# Editing a minibinder against a cupin-domain protein

The target is a cupin type-2 domain-containing protein from Pseudomonadota. Its site spans a strand surface, where M95 lies among charged residues, and neighbouring loops and a helix. The binder has 63 residues and meets it mainly through its N-terminal loop and first helix.

Target sequence: MLNCVARYDDLSSTDKGLPDQEVEGYYRTFRNVIGFQQPEGSETYSPIGDDAKPHISHLKPGFGMGYVSAVPGQGVMMHTHDTNETFVVVEGKWMFEWEGEDGDDHVILEEKDVVSFPPGMQRRFECKAARPGQEKGTILGVIGGDTPGAEFSPESVQRLKAEGAWPEAAE

Starting binder: MNNYDGFSDRAYYLAMRLARYQRYAKADPEYLEKAREFFNSLSEEDREGALKVFRAKGYEPKF

Here is the predicted structure of the unmutated complex.
């Protein structure tokens, strides 16, 4: 049972691994609890990037789970996943927005609130506020599958190319 | 780095949607028209609130 426990303060963290994390407005910290295994020979992004290693590394639970932390004003660019993605707000106040059948829409959630996105829906999030006395808000993300993928929207890819942040290998 | 809790949720969202469109316009100019159409669809109150947040995030409107 030694490697079945993840204490938050023991989690490794990383501020890199996805292209948009190098662009102002999208700085964020990942902590990989379990899952998000990289498939062999994959050319797609892991939802948590290539630098966030799972703390509980010996189990294949059928999902990935990790924390995202960001200062207010920082988030993620519009993207999709090939499986369901569910977030719980752990600390602070967070905006989640998506491009649905009726156009763009949003929700602003507080601690303990949950949002769940179906596969293929363009979505993003941004920290609106941290708790008083804290610099960052935190959300917990769960994504179905052992090796889920992430795909930036066409507009996000064009923006990343314009910023010089789109890696040549991803073309 | 600003904490945006002092702005209403509505004004914050409207500003962020405008900011996303304006950022996209760097690569696809049609998004500036989309930002303009969205902005013009808002009430005077919503326009004013959105611009306050938009500028607080460090942007100047191009729409």
């Amino acid at each position: 049972m030694l490697n079945c426990v993840a204490r938050y303060d023991d989690l490794s963290s990383t501020d890199k691994g996805l292209p948009d994390q190098e662009v102002e407005g999208y700085y964020r910290t990942f902590r990989n609890v379990i899952g998000f295994q990289q498939p062999e020979g994959s050319e797609t992004y892991s939802p948590i990037g290539d630098d966030a290693k799972p703390h509980i590394s010996h189990l294949k639970p059928g999902f990935g789970m990790g924390y995202v932390s960001a200062v207010p004003g920082q988030g993620v660019m519009m993207h999709t996943h090939d499986t369901n993605e569910t977030f719980v707000v752990v600390e602070g106040k967070w905006m989640f927005e998506w491009e649905g059948e009726d156009g763009d829409d949003h929700v602003i959630l507080e601690e303990k609130d949950v949002v769940s996105f179906p596969p293929g829906m363009q979505r993003r999030f941004e920290c609106k506020a941290a708790r008083p006395g804290q610099e960052k808000g935190t959300i917990l993300g769960v994504i179905g599958g052992d090796t889920p993928g992430a795909e930036f929207s066409p507009e996000s890819v064009q923006r990343l190319k314009a910023e010089g942040a789109w890696p040549e290998a991803a073309e | 780095m600003n904490n945006y809790d002092g702005f209403s949720d509505r004004a914050y969202y409207l500003a962020m949607r405008l900011a996303r469109y304006q950022r996209y316009a760097k690569a696809d100019p049609e998004y500036l028209e989309k930002a303009r159409e969205f902005f013009n669809s808002l009430s005077e109150e919503d326009r004013e609130g959105a611009l306050k947040v938009f500028r607080a995030k460090g942007y100047e409107p191009k729409f």

All structures and binding effects here are computed, not measured. Each mutant derives from, and is compared with, the working design, the best up to that point.

## M1F/Y4E/R23I/K57S

Binder M1 rests on target V71, Y4 lies on P72 and G73, and K57 pairs with E126. Binder R23 hydrogen-bonds to target Y26 but sits near the like charges of R124 and R159. The mutant is dropped, as it is predicted to bind worse. It has no reliable placement, and no single edit can be blamed.

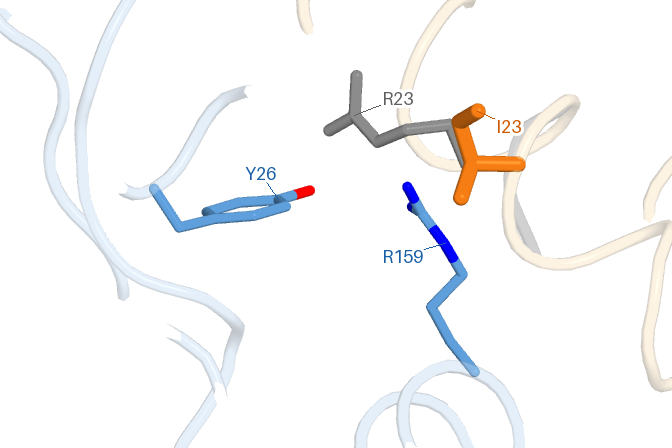
R23I, overlaid on the working design's pose near target Y26 and R159, with the old side chain gray, the new one orange and target residues blue. Each close-up shows one of several predicted models, with close polar atoms joined by dashes; the discussion ignores those that don't recur across predictions.

## Y12F

Binder Y12, in the first helix, lies against target M95 and K128 and hydrogen-bonds to E126. Predicted engagement of the target wanes. The pose becomes uncertain, which suggests that the hydroxyl helps anchor this design.

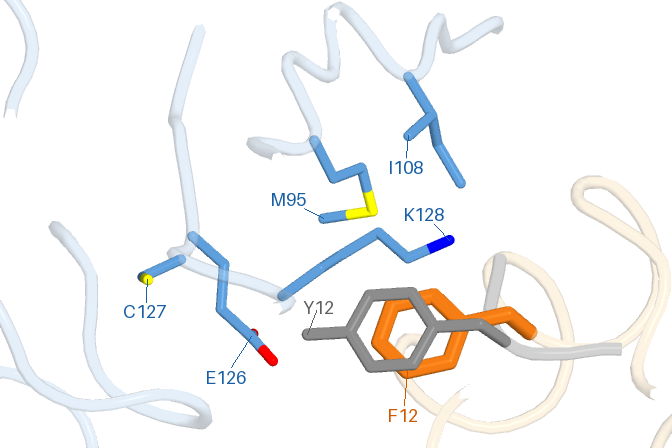
Y12F near target M95, E126 and K128.

## Y12F/M16S/A27G/Y31F

Alongside binder Y12, M16 presses on target M95 and E126. Binder A27 touches target Q158, and Y31, in the second helix, hydrogen-bonds to E155. This mutant should bind far more tightly, and it becomes the working design.

F12 covers target M95, E126 and K128, while S16 touches M95 and hydrogen-bonds to E126. G27 only grazes the target helix, F31 stays against E155, and binder R20 loses two salt bridges. Since Y12F alone fares worse, the gain needs at least one companion edit. A smaller residue at 16 may let the ring settle better.

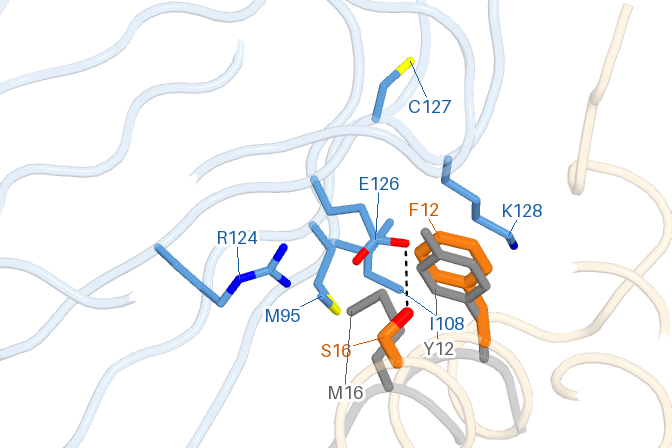
Y12F and M16S near target M95, E126 and K128.

## E33K

Binder E33, in the second helix, makes no lasting target contact. The edit has essentially no effect on predicted binding and is not kept. K33 also stays clear, so charge here probably matters little.

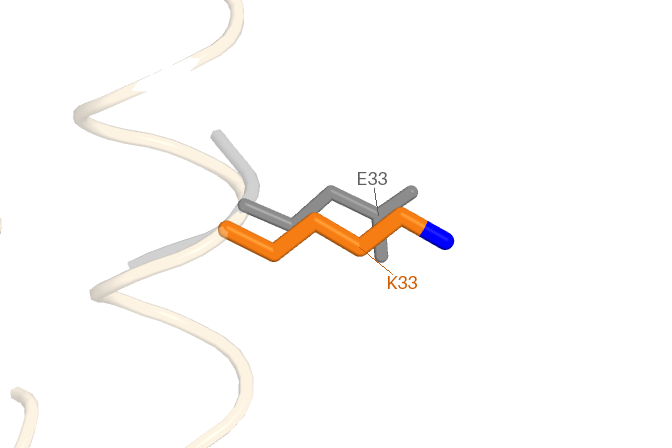
E33K, with no target residue close enough to draw.

## F7Y/F12Y/S16R/G27A

Binder F7 makes a backbone hydrogen bond with target K128, F12 and S16 share M95 and E126, and G27 skims the target helix. Next to the working design, the mutant is predicted to bind far worse. No dependable pose emerges. Arginine may crowd position 16, though that edit is not isolated.

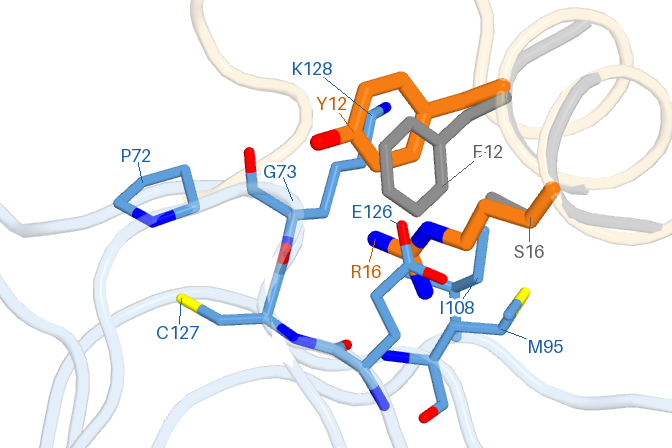
F12Y and S16R, overlaid on the working design's pose near target M95, E126 and K128.

## N2F/D9G/R20K/F31V

Binder N2 brushes target P72, D9 pairs with K128, R20 pairs with E97, and F31 leans on E155. With these edits, the binder is expected to bind far less readily. Its position is unresolved; losing the D9 charge and shortening the reach of R20 are both plausible causes.

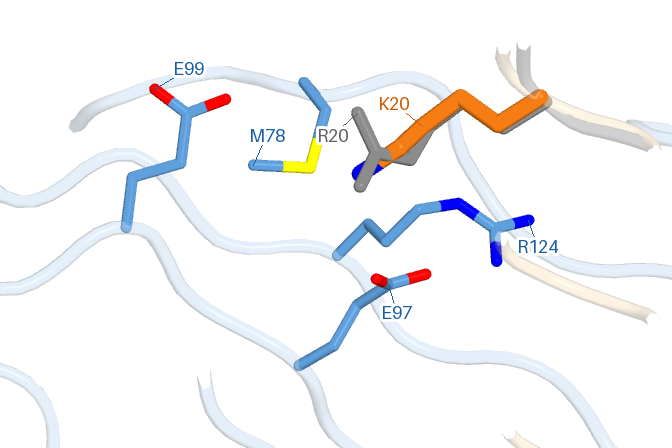
R20K, overlaid on the working design's pose near target M78, E97, E99 and R124.

## F7Y

Binder F7, in the N-terminal loop, holds target K128 through a backbone hydrogen bond. The prediction shows no real gain or loss, and F7 stays. Y7 keeps the bond, as expected for a contact that does not use the ring.

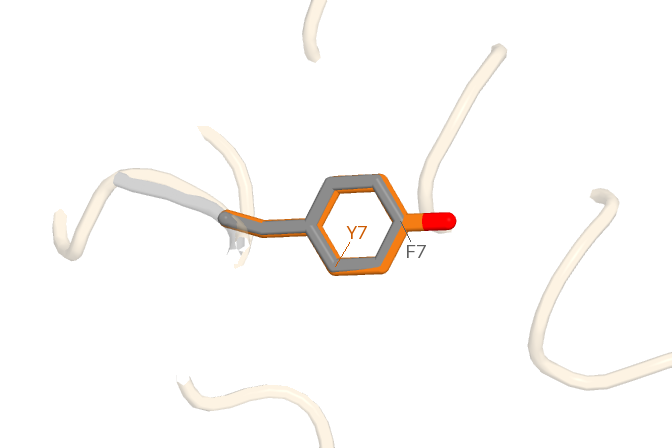
F7Y, with no target residue near enough to show.

## F12M/R17E/K26R/K57W

Binder F12 covers target M95, while R17, K26 and K57 form salt bridges with target D104, E163 and E126, respectively. Modelled engagement falls sharply. The complex is poorly defined, possibly because the edits remove a ring and a salt bridge and turn the attraction to D104 into repulsion.

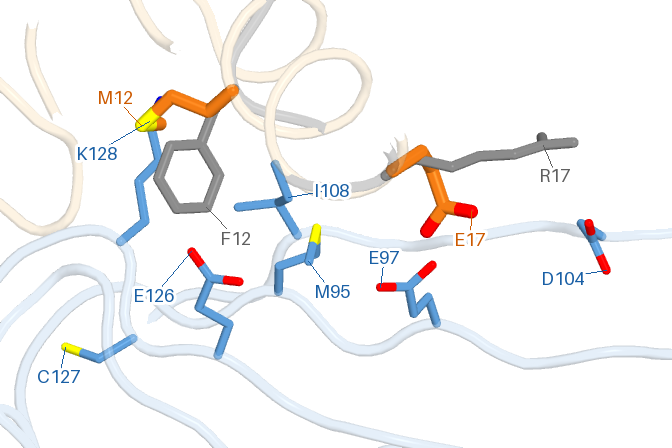
F12M and R17E, overlaid on the working design's pose near target M95, D104 and E126.

## Y4D/D9E/S16A/K57N

Binder Y4 and D9 both hold target K128, and S16 and K57 both bond to target E126. This mutant should bind far less tightly. It cannot be placed with confidence. Removing both polar partners of E126, together with the Y4 ring, may be too much at once.

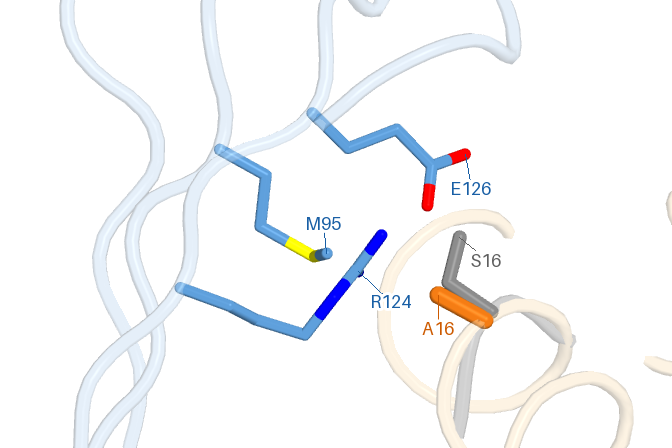
S16A, overlaid on the working design's pose near target M95, R124 and E126.

## R17D/Y21W/R23H/K26R

Binder R17 pairs with target D104, which Y21 just reaches. Binder R23 lies on target Y26, and K26 pairs with E163. Together, the edits severely impair predicted binding. No clear pose results. This is again an acid facing D104, a likely but unisolated cause.

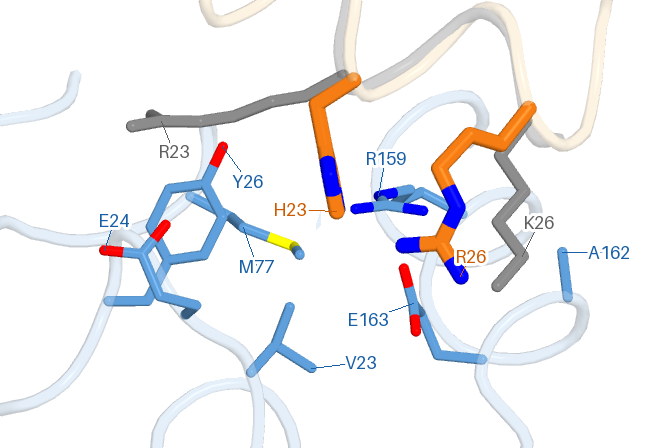
R23H and K26R, overlaid on the working design's pose near target Y26, R159 and E163.

## N3Y/Y13F/R23Q/F31D

Binder N3 touches target A129, Y13 lies on M95 and H106, R23 on Y26, and F31 on E155. Compared with the working design, predicted binding is far worse.

F13 keeps its contacts, and Q23 hydrogen-bonds to target Y26 and the E24 backbone. D31 disengages, perhaps repelled by target E155. Y3 moves to target P72, while binder Y4 and D5 lose their bonds to target K128 and K93, so a loosened loop may also contribute.

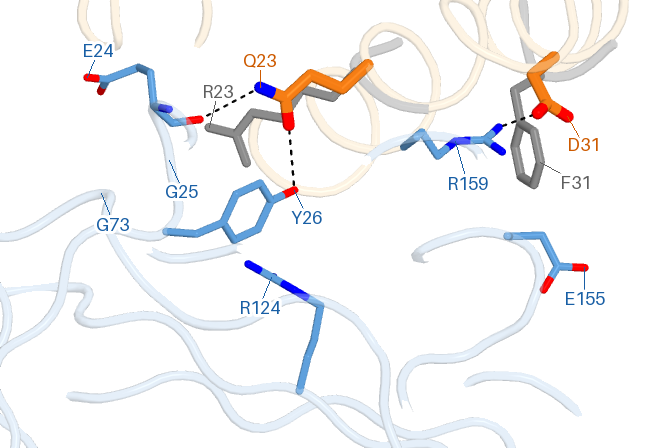
R23Q and F31D near target E24, Y26 and E155.

## R23G

Binder R23 lies on target Y26 and shares a backbone hydrogen bond with R159, but its charge sits close to R124. The binder is now predicted to bind more readily, and the edit is carried forward.

G23 has little contact of its own, and binder R20 regains its salt bridges with target E99 and D104. Removing bulk and positive charge probably lets the helix seat better. The earlier replacements here all came with other edits, so they cannot show whether glycine itself is needed.

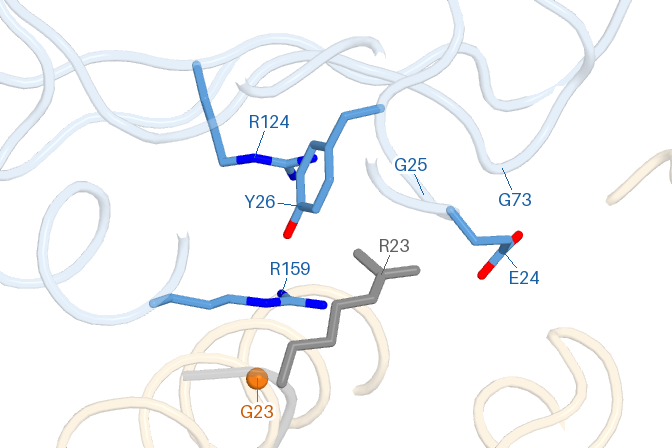
R23G near target Y26, R124 and R159.

## R20T

Binder R20 rests on target M78 and bridges E97, E99 and D104. The mutant is dropped, with far weaker predicted binding. T20 makes no lasting contact, the pose shifts, and binder Y21 loses its hydrogen bond to target D104. A short, neutral side chain apparently cannot serve this acidic cluster.

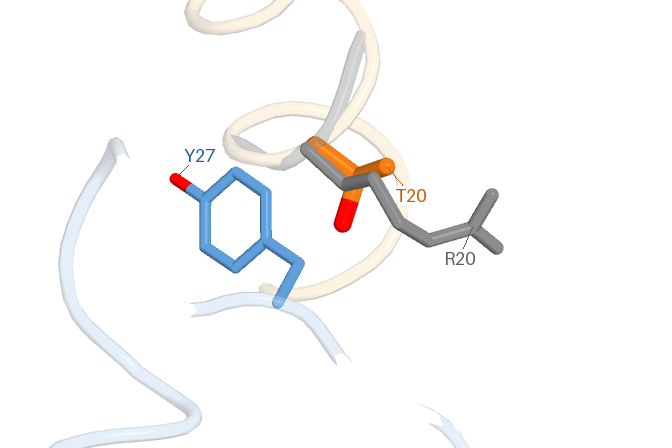
R20T near target Y27, with the old binder overlaid on the new pose.

## Y59R

Binder Y59, in the C-terminal loop, hydrogen-bonds to target E24. Computed engagement persists about unchanged, and Y59 stays. R59 forms a salt bridge with the same glutamate, apparently an even trade.

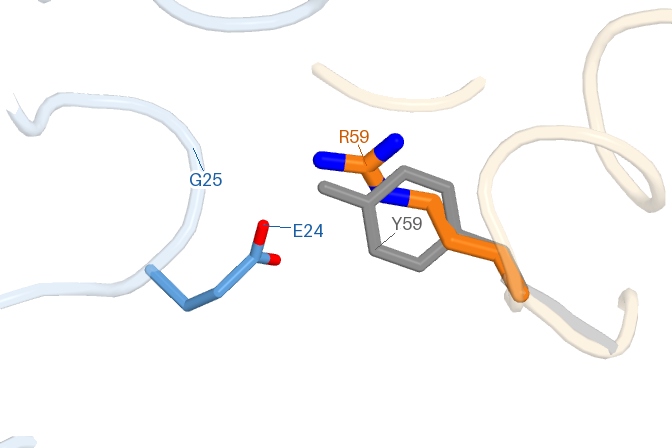
Y59R near target E24 and G25.

## S8Q

Binder S8, just before the first helix, only grazes target K128. The mutant should bind far less tightly. The pose is uncertain, and so light a contact does not explain the loss. Serine may cap the helix, or glutamine may not fit.

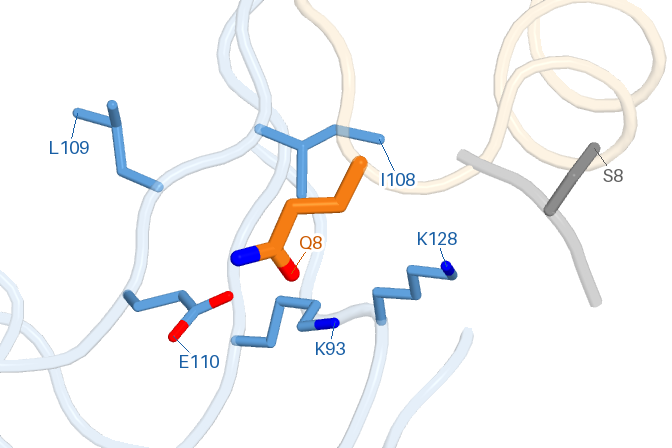
S8Q, overlaid on the working design's pose near target K93, I108 and K128.

## F12A

Binder F12 spans target M95, E126 and K128. The edit greatly impairs predicted binding. The binder adopts a different pose, with A12 against target P154, suggesting that the ring holds it on the strands.

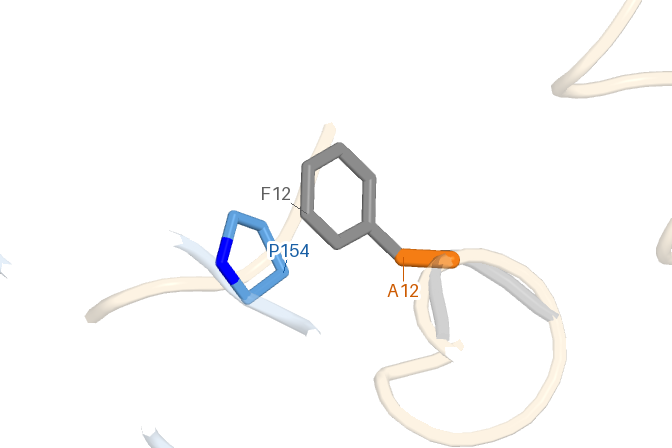
F12A near target P154, with the old binder overlaid on the new pose.

## S16A/Y24E/G27A/F31Y

Binder S16 touches target M95 and bonds to E126, Y24 and F31 lie on E155, and G27 skims the target helix. The mutant is predicted to bind about equally well and is not adopted.

A16 still touches target M95, binder E24 and Y31 meet E155, and A27 reaches Q158, while binder R20 and Y21 lose their bonds to D104. The S16 hydrogen bond thus looks dispensable. With 27 and 31 back to their starting residues, the earlier gain more likely comes from F12 paired with a small residue at 16.

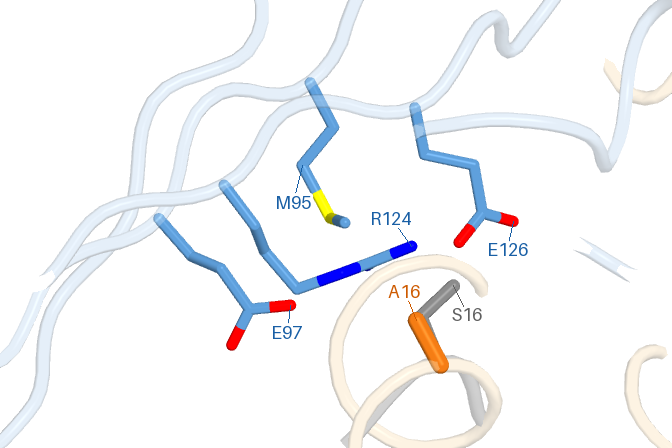
S16A near target M95, E97, R124 and E126.

## Final design and target preferences

The best design is Y12F/M16S/R23G/A27G/Y31F, with a confidently modelled interface and far better predicted binding than the start.

Final binder: MNNYDGFSDRAFYLASRLARYQGYAKGDPEFLEKAREFFNSLSEEDREGALKVFRAKGYEPKF

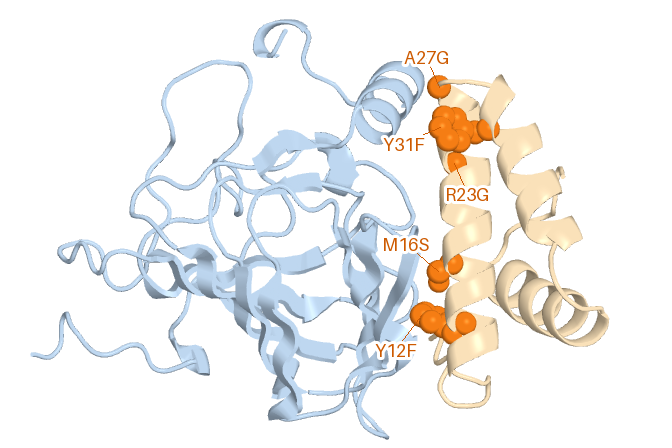
The final complex, with the target pale blue, the binder pale orange and side chains that differ from the start as orange spheres.

The predictions favor a ring at binder position 12 over target M95, E126 and K128, best as phenylalanine with serine or alanine at 16. They favor arginine at 20 for the target's E97, E99 and D104, glycine over arginine at 23 near the target's basic residues, and serine at 8. Binder Y4, D9, R17 and K57 also hold the target, but their support is weaker because they are changed only in groups.

The models tolerate the substitutions tried alone at binder positions 7, 33 and 59, and the combined changes at 24, 27 and 31. They argue against alanine at 12, threonine at 20 and glutamine at 8, and, less directly, against bulk at 16 and an acid at 17 facing target D104.